Student: The target is a YopX protein domain-containing protein from Maribacter sp. The site puts aromatic side chains close to acidic ones, so how does a nanobody cover greasy surface while satisfying the charges beside it?

Target: MKSQELRIGNWVDFEYGETERTYGFETQIEDAEDLVQIEHGNMKCRAIPLTKEWLEKFGFVKKTHSYTKDRISIKEQRKGYYFYHTGMEIKYVHQVQNLYYALTNEELTLKDETVIKD

Starting nanobody: QVQLVESGGGLVQAGDSLRLSCAASGRTRSSAASGWFRQALGKEREFVAVINGKNGKTYYTDSVKGRFTISRDNAKNTVYLQMNSLKPEDTAVYYCARTPPSPLNYLNREYIYAYWGQGTQVTVSS

Here is the predicted structure of the unmutated complex.
């Protein structure tokens, strides 16, 4: 994943490791230093696959074959998500964030809080 | 990127109080969650308390509710665990931990914590 694909606020899977274990964390890019670390290869960064759960968390509303927010429609076809107006495939969470920002000048925010599970 | 150092542990009597501190240095993130875990001799490390960085909400394991209070001082980059009415079963090494920014997963689970302190021993004699 290249830093030029990313903006501050994008959701990504950052891989941090203890000496015995390595695992990723779904987190937001918070500042320019994060982008520097990704560009330099000092932090392993993976794209998060787009899912209906992510679209719903961003406030997209399910229609028959699409998810819509603020006149932005994303079609759900077979095994993928596609921007209605261009047919461009949207594979990753950060891509929908960047599309929404480019079209609205607003950032997507999450609807739900983090929870504790017993 | 973030270093955590616990302090305030020691040997105390049952019924006493202690305050643990966790000083953070490096690239601190206010949206990160900060937690305390503990590990008694011969047992698995267990969740004790957490404060959510975004909304300040706190959560505790049942055995410490009403006795322990987690708090933070963002100006000092320090998280505290006030432990009142200590019992012998609270004897453990206490670890502070911190998540990456904006954690999505359950805050009482070890696997979301990317940074850990070295631990501070708390021993409660009867």
């Amino acid at each position: 994943m290249k830093s030029q694909e990313l903006r501050i606020g994008n959701w990504v899977d950052f891989e941090y490791g203890e000496t015995e274990r390595t695992y990723g964390f779904e987190t937001q890019i918070e500042d320019a230093e994060d982008l520097v670390q990704i560009e330099h290869g000092n932090m392993k960064c993976r794209a998060i696959p787009l899912t209906k759960e992510w679209l719903e968390k961003f406030g997209f509303v399910k229609k028959t074959h699409s998810y819509t927010k603020d006149r932005i429609s994303i079609k759900e076809q077979r095994k993928g998500y596609y921007f209605y107006h261009t047919g461009m495939e949207i594979k990753y969470v950060h891509q929908v964030q960047n599309l929404y920002y480019a079209l609205t000048n607003e950032e997507l925010t999450l609807k739900d809080e983090t929870v504790i599970k017993d | 990127q973030v270093q955590l150092v616990e302090s305030g542990g020691g040997l105390v009597q049952a019924g006493d109080s202690l305050r643990l501190s966790c000083a953070a240095s490096g690239r601190t993130r206010s949206s990160a969650a900060s937690g305390w875990f503990r590990q008694a001799l011969g047992k698995e490390r267990e969740f004790v308390a957490v404060i959510n960085g975004k909304n300040g909400k706190t959560y505790y394991t049942d055995s410490v509710k009403g006795r322990f209070t987690i708090s933070r001082d963002n100006a000092k980059n320090t998280v505290y665990l006030q432990m009142n009415s200590l019992k012998p079963e609270d004897t453990a090494v206490y670890y502070c931990a911190r998540t990456p920014p904006s954690p999505l997963n359950y805050l009482n689970r070890e696997y979301i914590y990317a940074y850990w302190g070295q631990g501070t021993q708390v021993t409660v004699s009867s």

Tutor: We can examine that swap by swap. All structures and binding effects here are computed, not measured. Numbering runs sequentially along each chain, without an antibody scheme, and swaps are always in the binder.

At the start, CDR3 lies across the target's aromatic W11, Y16, F25 and W54 and reaches its tail at I116 and K117. In CDR1, R27 and R29 form salt bridges with the target's acids.

Student: The first step is Y106W/A114M in CDR3. Y106 rests against target I116 and K117, and A114 against target Y16 and F25. What happens?

Tutor: The pair ranks worse. No reliable pose emerges, so new contacts are unknown. Both side chains grow, which suggests crowding, but either could be responsible.

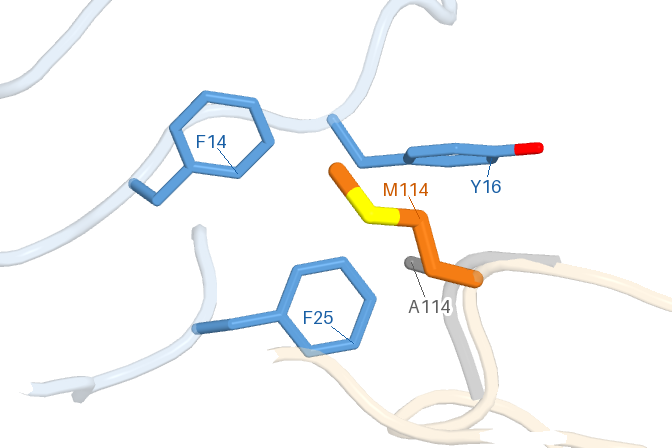
A114M near target F14, Y16 and F25, with the old side chain gray, the new one orange and target residues blue. The close-ups each come from a single predicted structure, whose polar contacts are dashed; some don't hold up in repeat predictions, and the text doesn't count them.

Student: What about N108G/I112V, also in CDR3? N108 contacts target I116 and hydrogen-bonds to the backbone of K117, while I112 grazes target F25.

Tutor: It is predicted to bind worse, and its placement is uncertain. Glycine removes an amide and may loosen the loop, while valine trims nonpolar surface. This step cannot separate those effects.

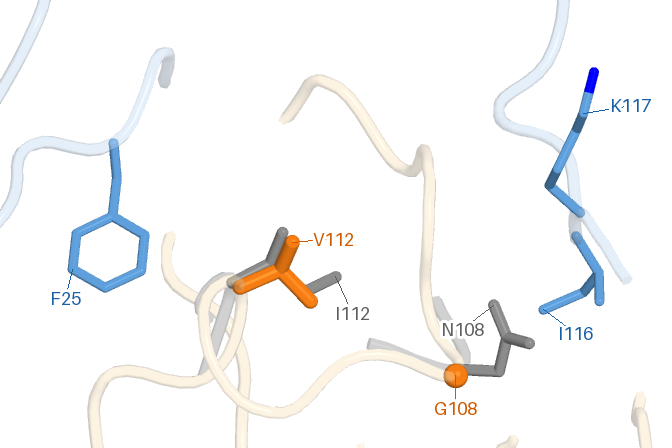
N108G/I112V laid onto the earlier design's pose, with target F25, I116 and K117.

Student: Y111R/Y113L replaces two CDR3 tyrosines. Y111 brushes target R21, Y23 and F25, and Y113 only just reaches F25.

Tutor: That is computed to be strongly unfavorable, with no dependable pose. Such light contacts hardly explain it. One or both rings may support the loop's shape, and arginine might also be repelled by target R21.

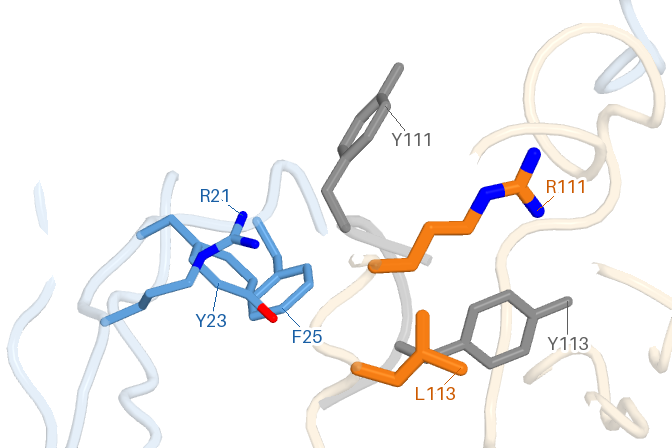
Y111R/Y113L overlaid on the earlier pose, with target R21, Y23 and F25.

Student: And R29S/Y59W? R29 in CDR1 forms salt bridges with target E30 and D34, and Y59 in CDR2 leans on target I116.

Tutor: It ranks far worse and cannot be placed with confidence. Serine has neither the reach nor the charge to pair with those acids, a plausible cost, though the bulkier tryptophan could contribute too.

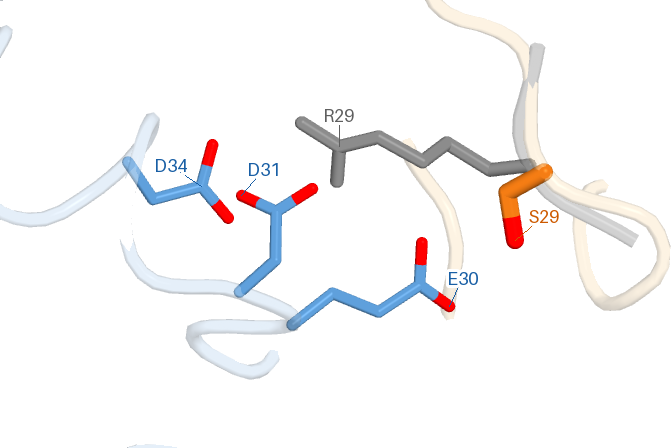
R29S superimposed on the earlier pose, with target E30, D31 and D34.

Student: How does A114F do alone? The alanine's methyl meets target Y16 and F25.

Tutor: The swap is predicted to be harmful, and the pose is unreliable. Aromatic neighbors can favor another ring, but only if it fits. Together with the methionine variant, this suggests limited room, and the starting sequence remains the working design.

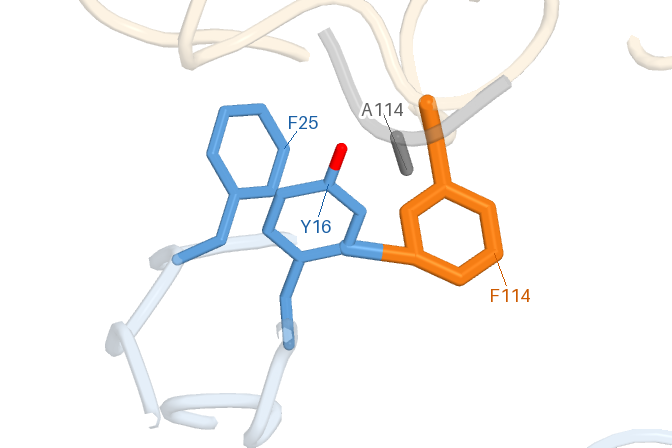
A114F beside target Y16 and F25.

Student: Next is Y106P/Y115H in CDR3. Y106 lies against target I116 and K117, and Y115 skims target Y16.

Tutor: This ranks better and becomes the working design. P106 keeps the tyrosine's partners, H115 sits more firmly against Y16, and binder N105 gains contact with target E113, T114 and V115. Proline restricts the backbone and may set the loop against the tail, but histidine could share the credit.

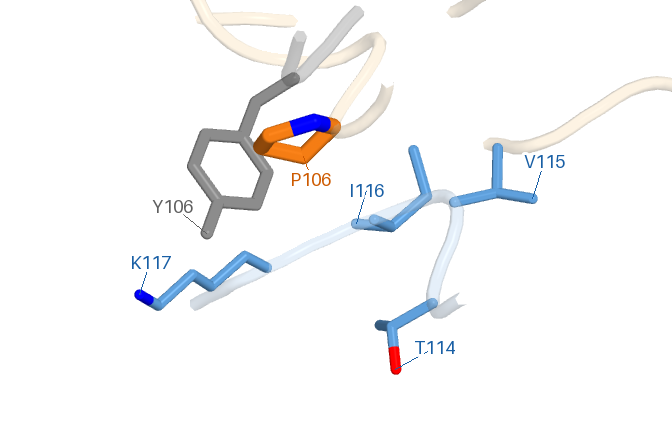
Y106P with target T114, V115, I116 and K117.

Student: On that background, what does L107M/Y111I do? L107 now touches target V115, with a hydrogen bond between their backbones, and Y111 brushes target F25.

Tutor: It is predicted to bind much worse, and no trustworthy pose results. Methionine could still make the backbone bond, so its flexibility or the lost ring at 111 seems a likelier cause.

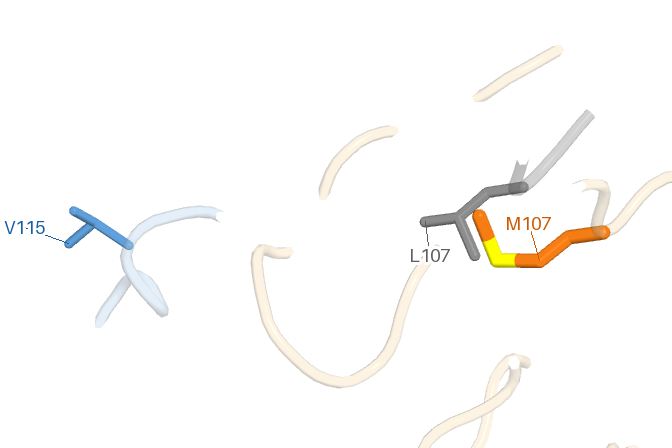
L107M next to target V115.

Student: What about P101R in CDR3? The proline contacts target E30, and its backbone hydrogen-bonds to target T27.

Tutor: It is computed to be favorable and joins the working design. R101 lies along target F14, F25, T27 and M43, hydrogen-bonds to T27 and the backbone of Q28, and forms a salt bridge with D34. Arginine probably suits this mixed surface because its long stem covers nonpolar groups while its charged tip reaches an acid.

The pose also shifts. Binder S102 and L104 gain backbone hydrogen bonds to target T27 and E26, respectively, and binder P103 meets F25. Binder R27 loses its salt bridges to target D31 and D34 and its contact with E33, so the gain comes with a trade.

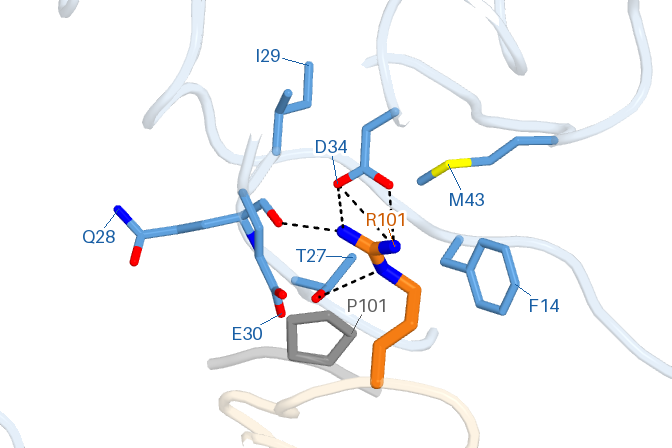
P101R among target F14, T27, Q28, E30, D34 and M43.

Student: Then comes N105H/Y113K. In the shifted pose, N105 hydrogen-bonds to the backbone of target E26, and Y113 grazes target Y16.

Tutor: The pair ranks far worse, leaving the pose unresolved. Histidine may not reproduce the amide's hydrogen bond, and lysine removes the ring at 113. Either might account for it.

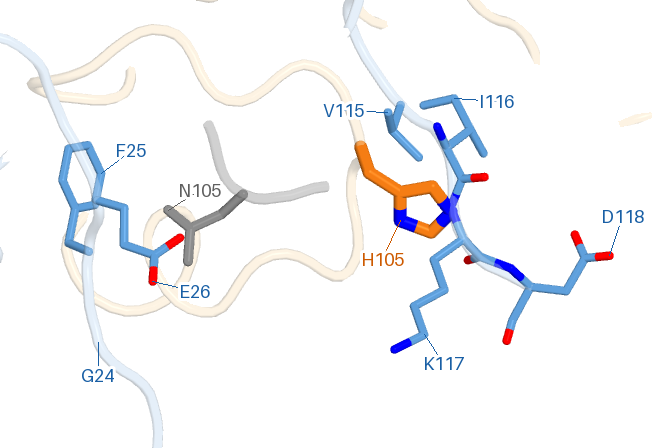
N105H laid onto the earlier pose, with target G24, F25, E26 and the tail from V115 to D118.

Student: And T99P? That CDR3 threonine makes only glancing contact with target F25.

Tutor: It is predicted to bind worse. P99 touches F25 just as lightly, so contacts offer no explanation. Proline may strain the base of the loop by restricting its backbone and removing an NH group.

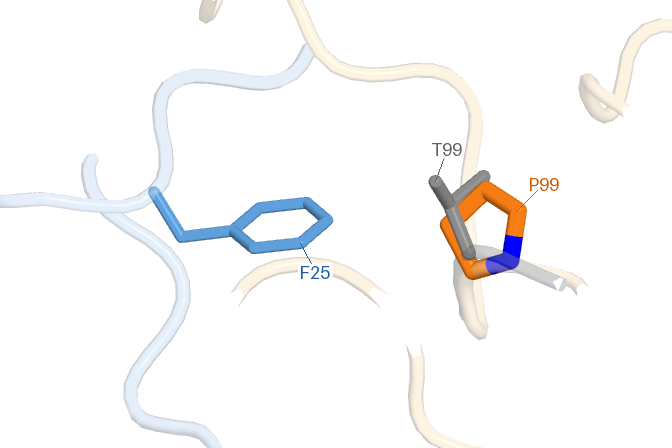
T99P near target F25.

Student: What happens with R101P/N108G? R101 spans the target's F14, F25, T27, Q28, M43 and D34, while N108 contacts target I116 and bonds to the K117 backbone.

Tutor: That is computed to be very unfavorable, without a credible pose. Restoring proline gives up the arginine's network, which probably explains part of the drop. Glycine may add to it, but N108G has not appeared alone.

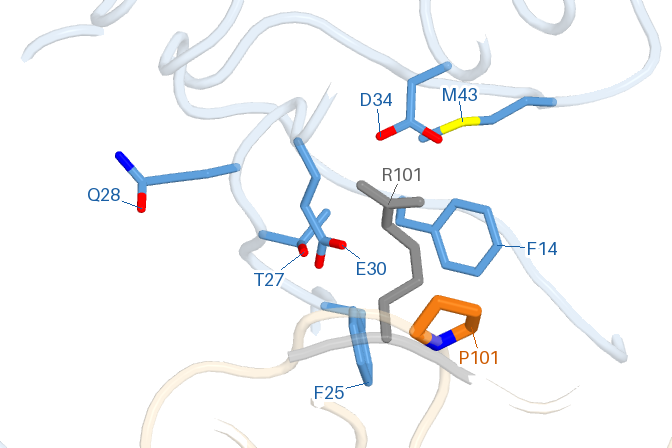
R101P overlaid on the earlier pose, with target F14, F25, T27, Q28, D34 and M43.

Student: How about Y111W/A114V? Y111 now rests on target Y23 and makes a backbone hydrogen bond to target Y16, which A114 also touches.

Tutor: It is predicted to be harmless but no help, so the working design stays. W111 contacts target T22, Y23 and F25 but lacks the hydrogen bond, and V114 still meets Y16. Position 111 seems to accept another aromatic, and 114 modest growth, although opposing effects could be cancelling.

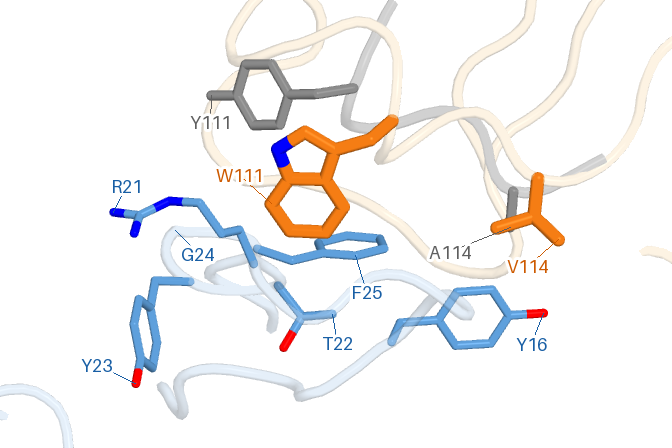
Y111W/A114V with target Y16, T22, Y23 and F25.

Student: Y113G removes a side chain that only brushes target Y16. What follows?

Tutor: Predicted binding is far worse, and the pose becomes uncertain. Here the cost belongs to position 113 alone. The pairs containing leucine or lysine there also ranked far worse, so I infer that the tyrosine braces the binder's own structure. A residue can matter while scarcely meeting the target.

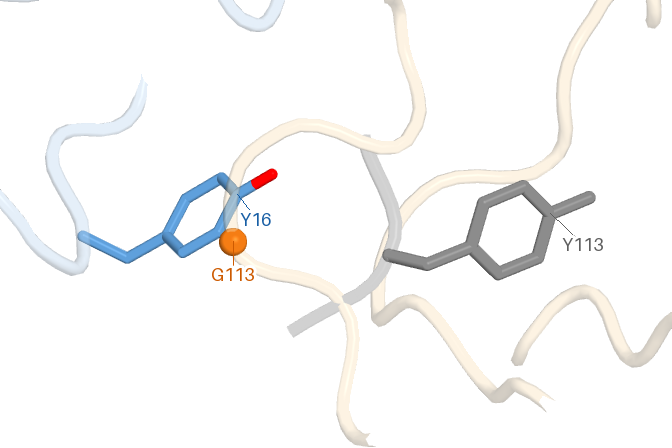
Y113G superimposed on the earlier pose, with target Y16.

Student: In CDR1, S31 hydrogen-bonds to target E30. What does S31D do?

Tutor: It is predicted to be very harmful, with no reliable placement. Serine can donate a hydrogen bond to glutamate. Charged aspartate cannot, and it probably repels both E30 and the acids nearby.

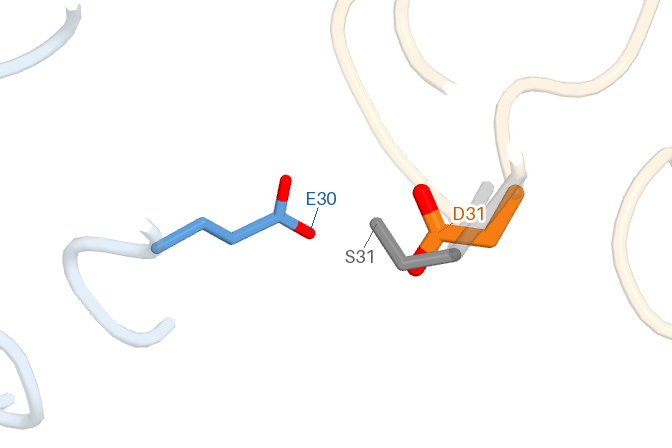
S31D beside target E30.

Student: What about A33S/N55H? A33 in CDR1 has no consistent target contact, and N55 in CDR2 hydrogen-bonds to target E113.

Tutor: This is predicted to bind better, and both swaps carry forward. H55 lies against E113 and hydrogen-bonds to target T114, while S33 still has no lasting contact. A ring that offers both surface and hydrogen bonding is the visible explanation, but serine could help indirectly.

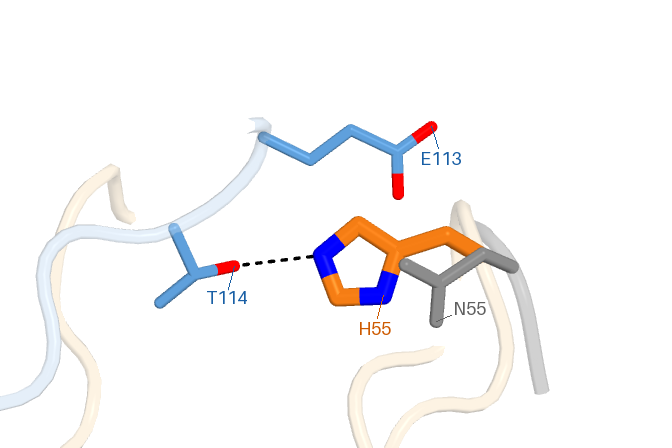
N55H with target E113 and T114.

Student: And I112V by itself? I112 now sits against target F25 and makes a backbone hydrogen bond to target Y16.

Tutor: It ranks worse. V112 keeps both interactions, binder L104 gains contact with target L110, and binder N105 gains hydrogen bonds to the backbone of target G24 and E26. Those contacts do not explain the decline. Perhaps the smaller side chain fills the space beside F25 less well, which would also fit the earlier pair containing it.

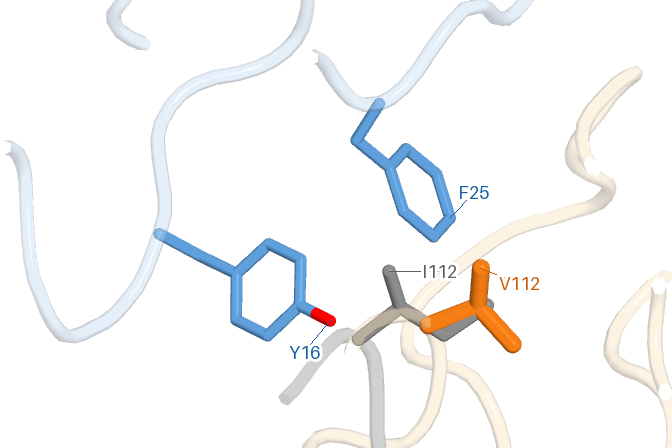
I112V with target Y16 and F25.

Student: How does Y59V/L104F fare? Y59 contacts target T114 and I116 and hydrogen-bonds to T114. L104 nestles against target W11, E26 and W54, with its backbone bonded to that of E26.

Tutor: The pair is computed to be strongly unfavorable. V59 retains only I116. F104 keeps W11, E26 and the backbone bond but exchanges W54 for target L110. Binder R101 gains a salt bridge to target E30, and binder N105 contacts F25 and bonds to the E26 backbone. Those additions apparently cannot offset losing the tyrosine's hold on T114, the leucine's fit, or both.

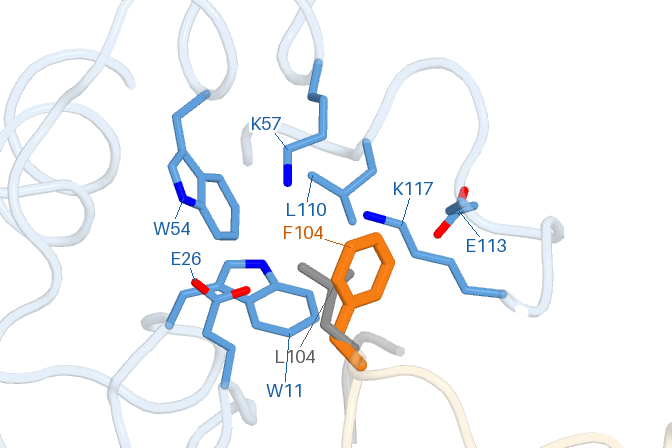
L104F among target W11, E26, W54 and L110.

Student: Which design is best overall?

Tutor: The one carrying A33S/N55H/P101R/Y106P/Y115H. It ranks far better than the start, and its predicted interface is confident.

Final nanobody: QVQLVESGGGLVQAGDSLRLSCAASGRTRSSASSGWFRQALGKEREFVAVINGKHGKTYYTDSVKGRFTISRDNAKNTVYLQMNSLKPEDTAVYYCARTPRSPLNPLNREYIYAHWGQGTQVTVSS

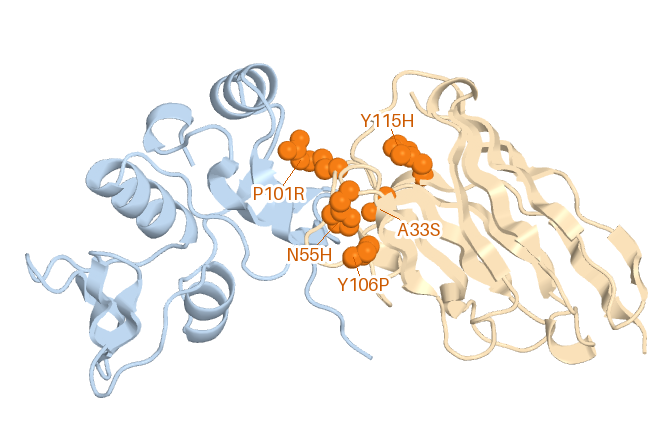
The whole final complex, with the target pale blue, the binder pale orange and side chains that differ from the start as orange spheres.

Student: So what does this target want from a binder?

Tutor: The predictions favor positive charge and hydrogen-bond donors facing the target's E30 and D34. Binder R29 and S31 serve that patch, and R101 links it to the nonpolar surface around target F14 and F25.

They also favor a CDR3 whose backbone bonds to target E26, T27 and Y16, with closely fitted side chains: leucine at 104 against target W11 and W54, an aromatic at 111, isoleucine at 112 and something small at 114. Binder Y113 appears to be needed for support. At the target's tail, CDR2 supplies rings that can hydrogen-bond, H55 and Y59. P106 and H115 are favored as a pair, and H55 only in company with S33.

The predictions argue against an acid at binder position 31, proline at 99, a shorter side chain at 112, a large one at 114 and removing the ring at 113. Changes at binder R29, Y59, L104, N105, L107 and N108 also call for caution, though that evidence comes only from paired swaps.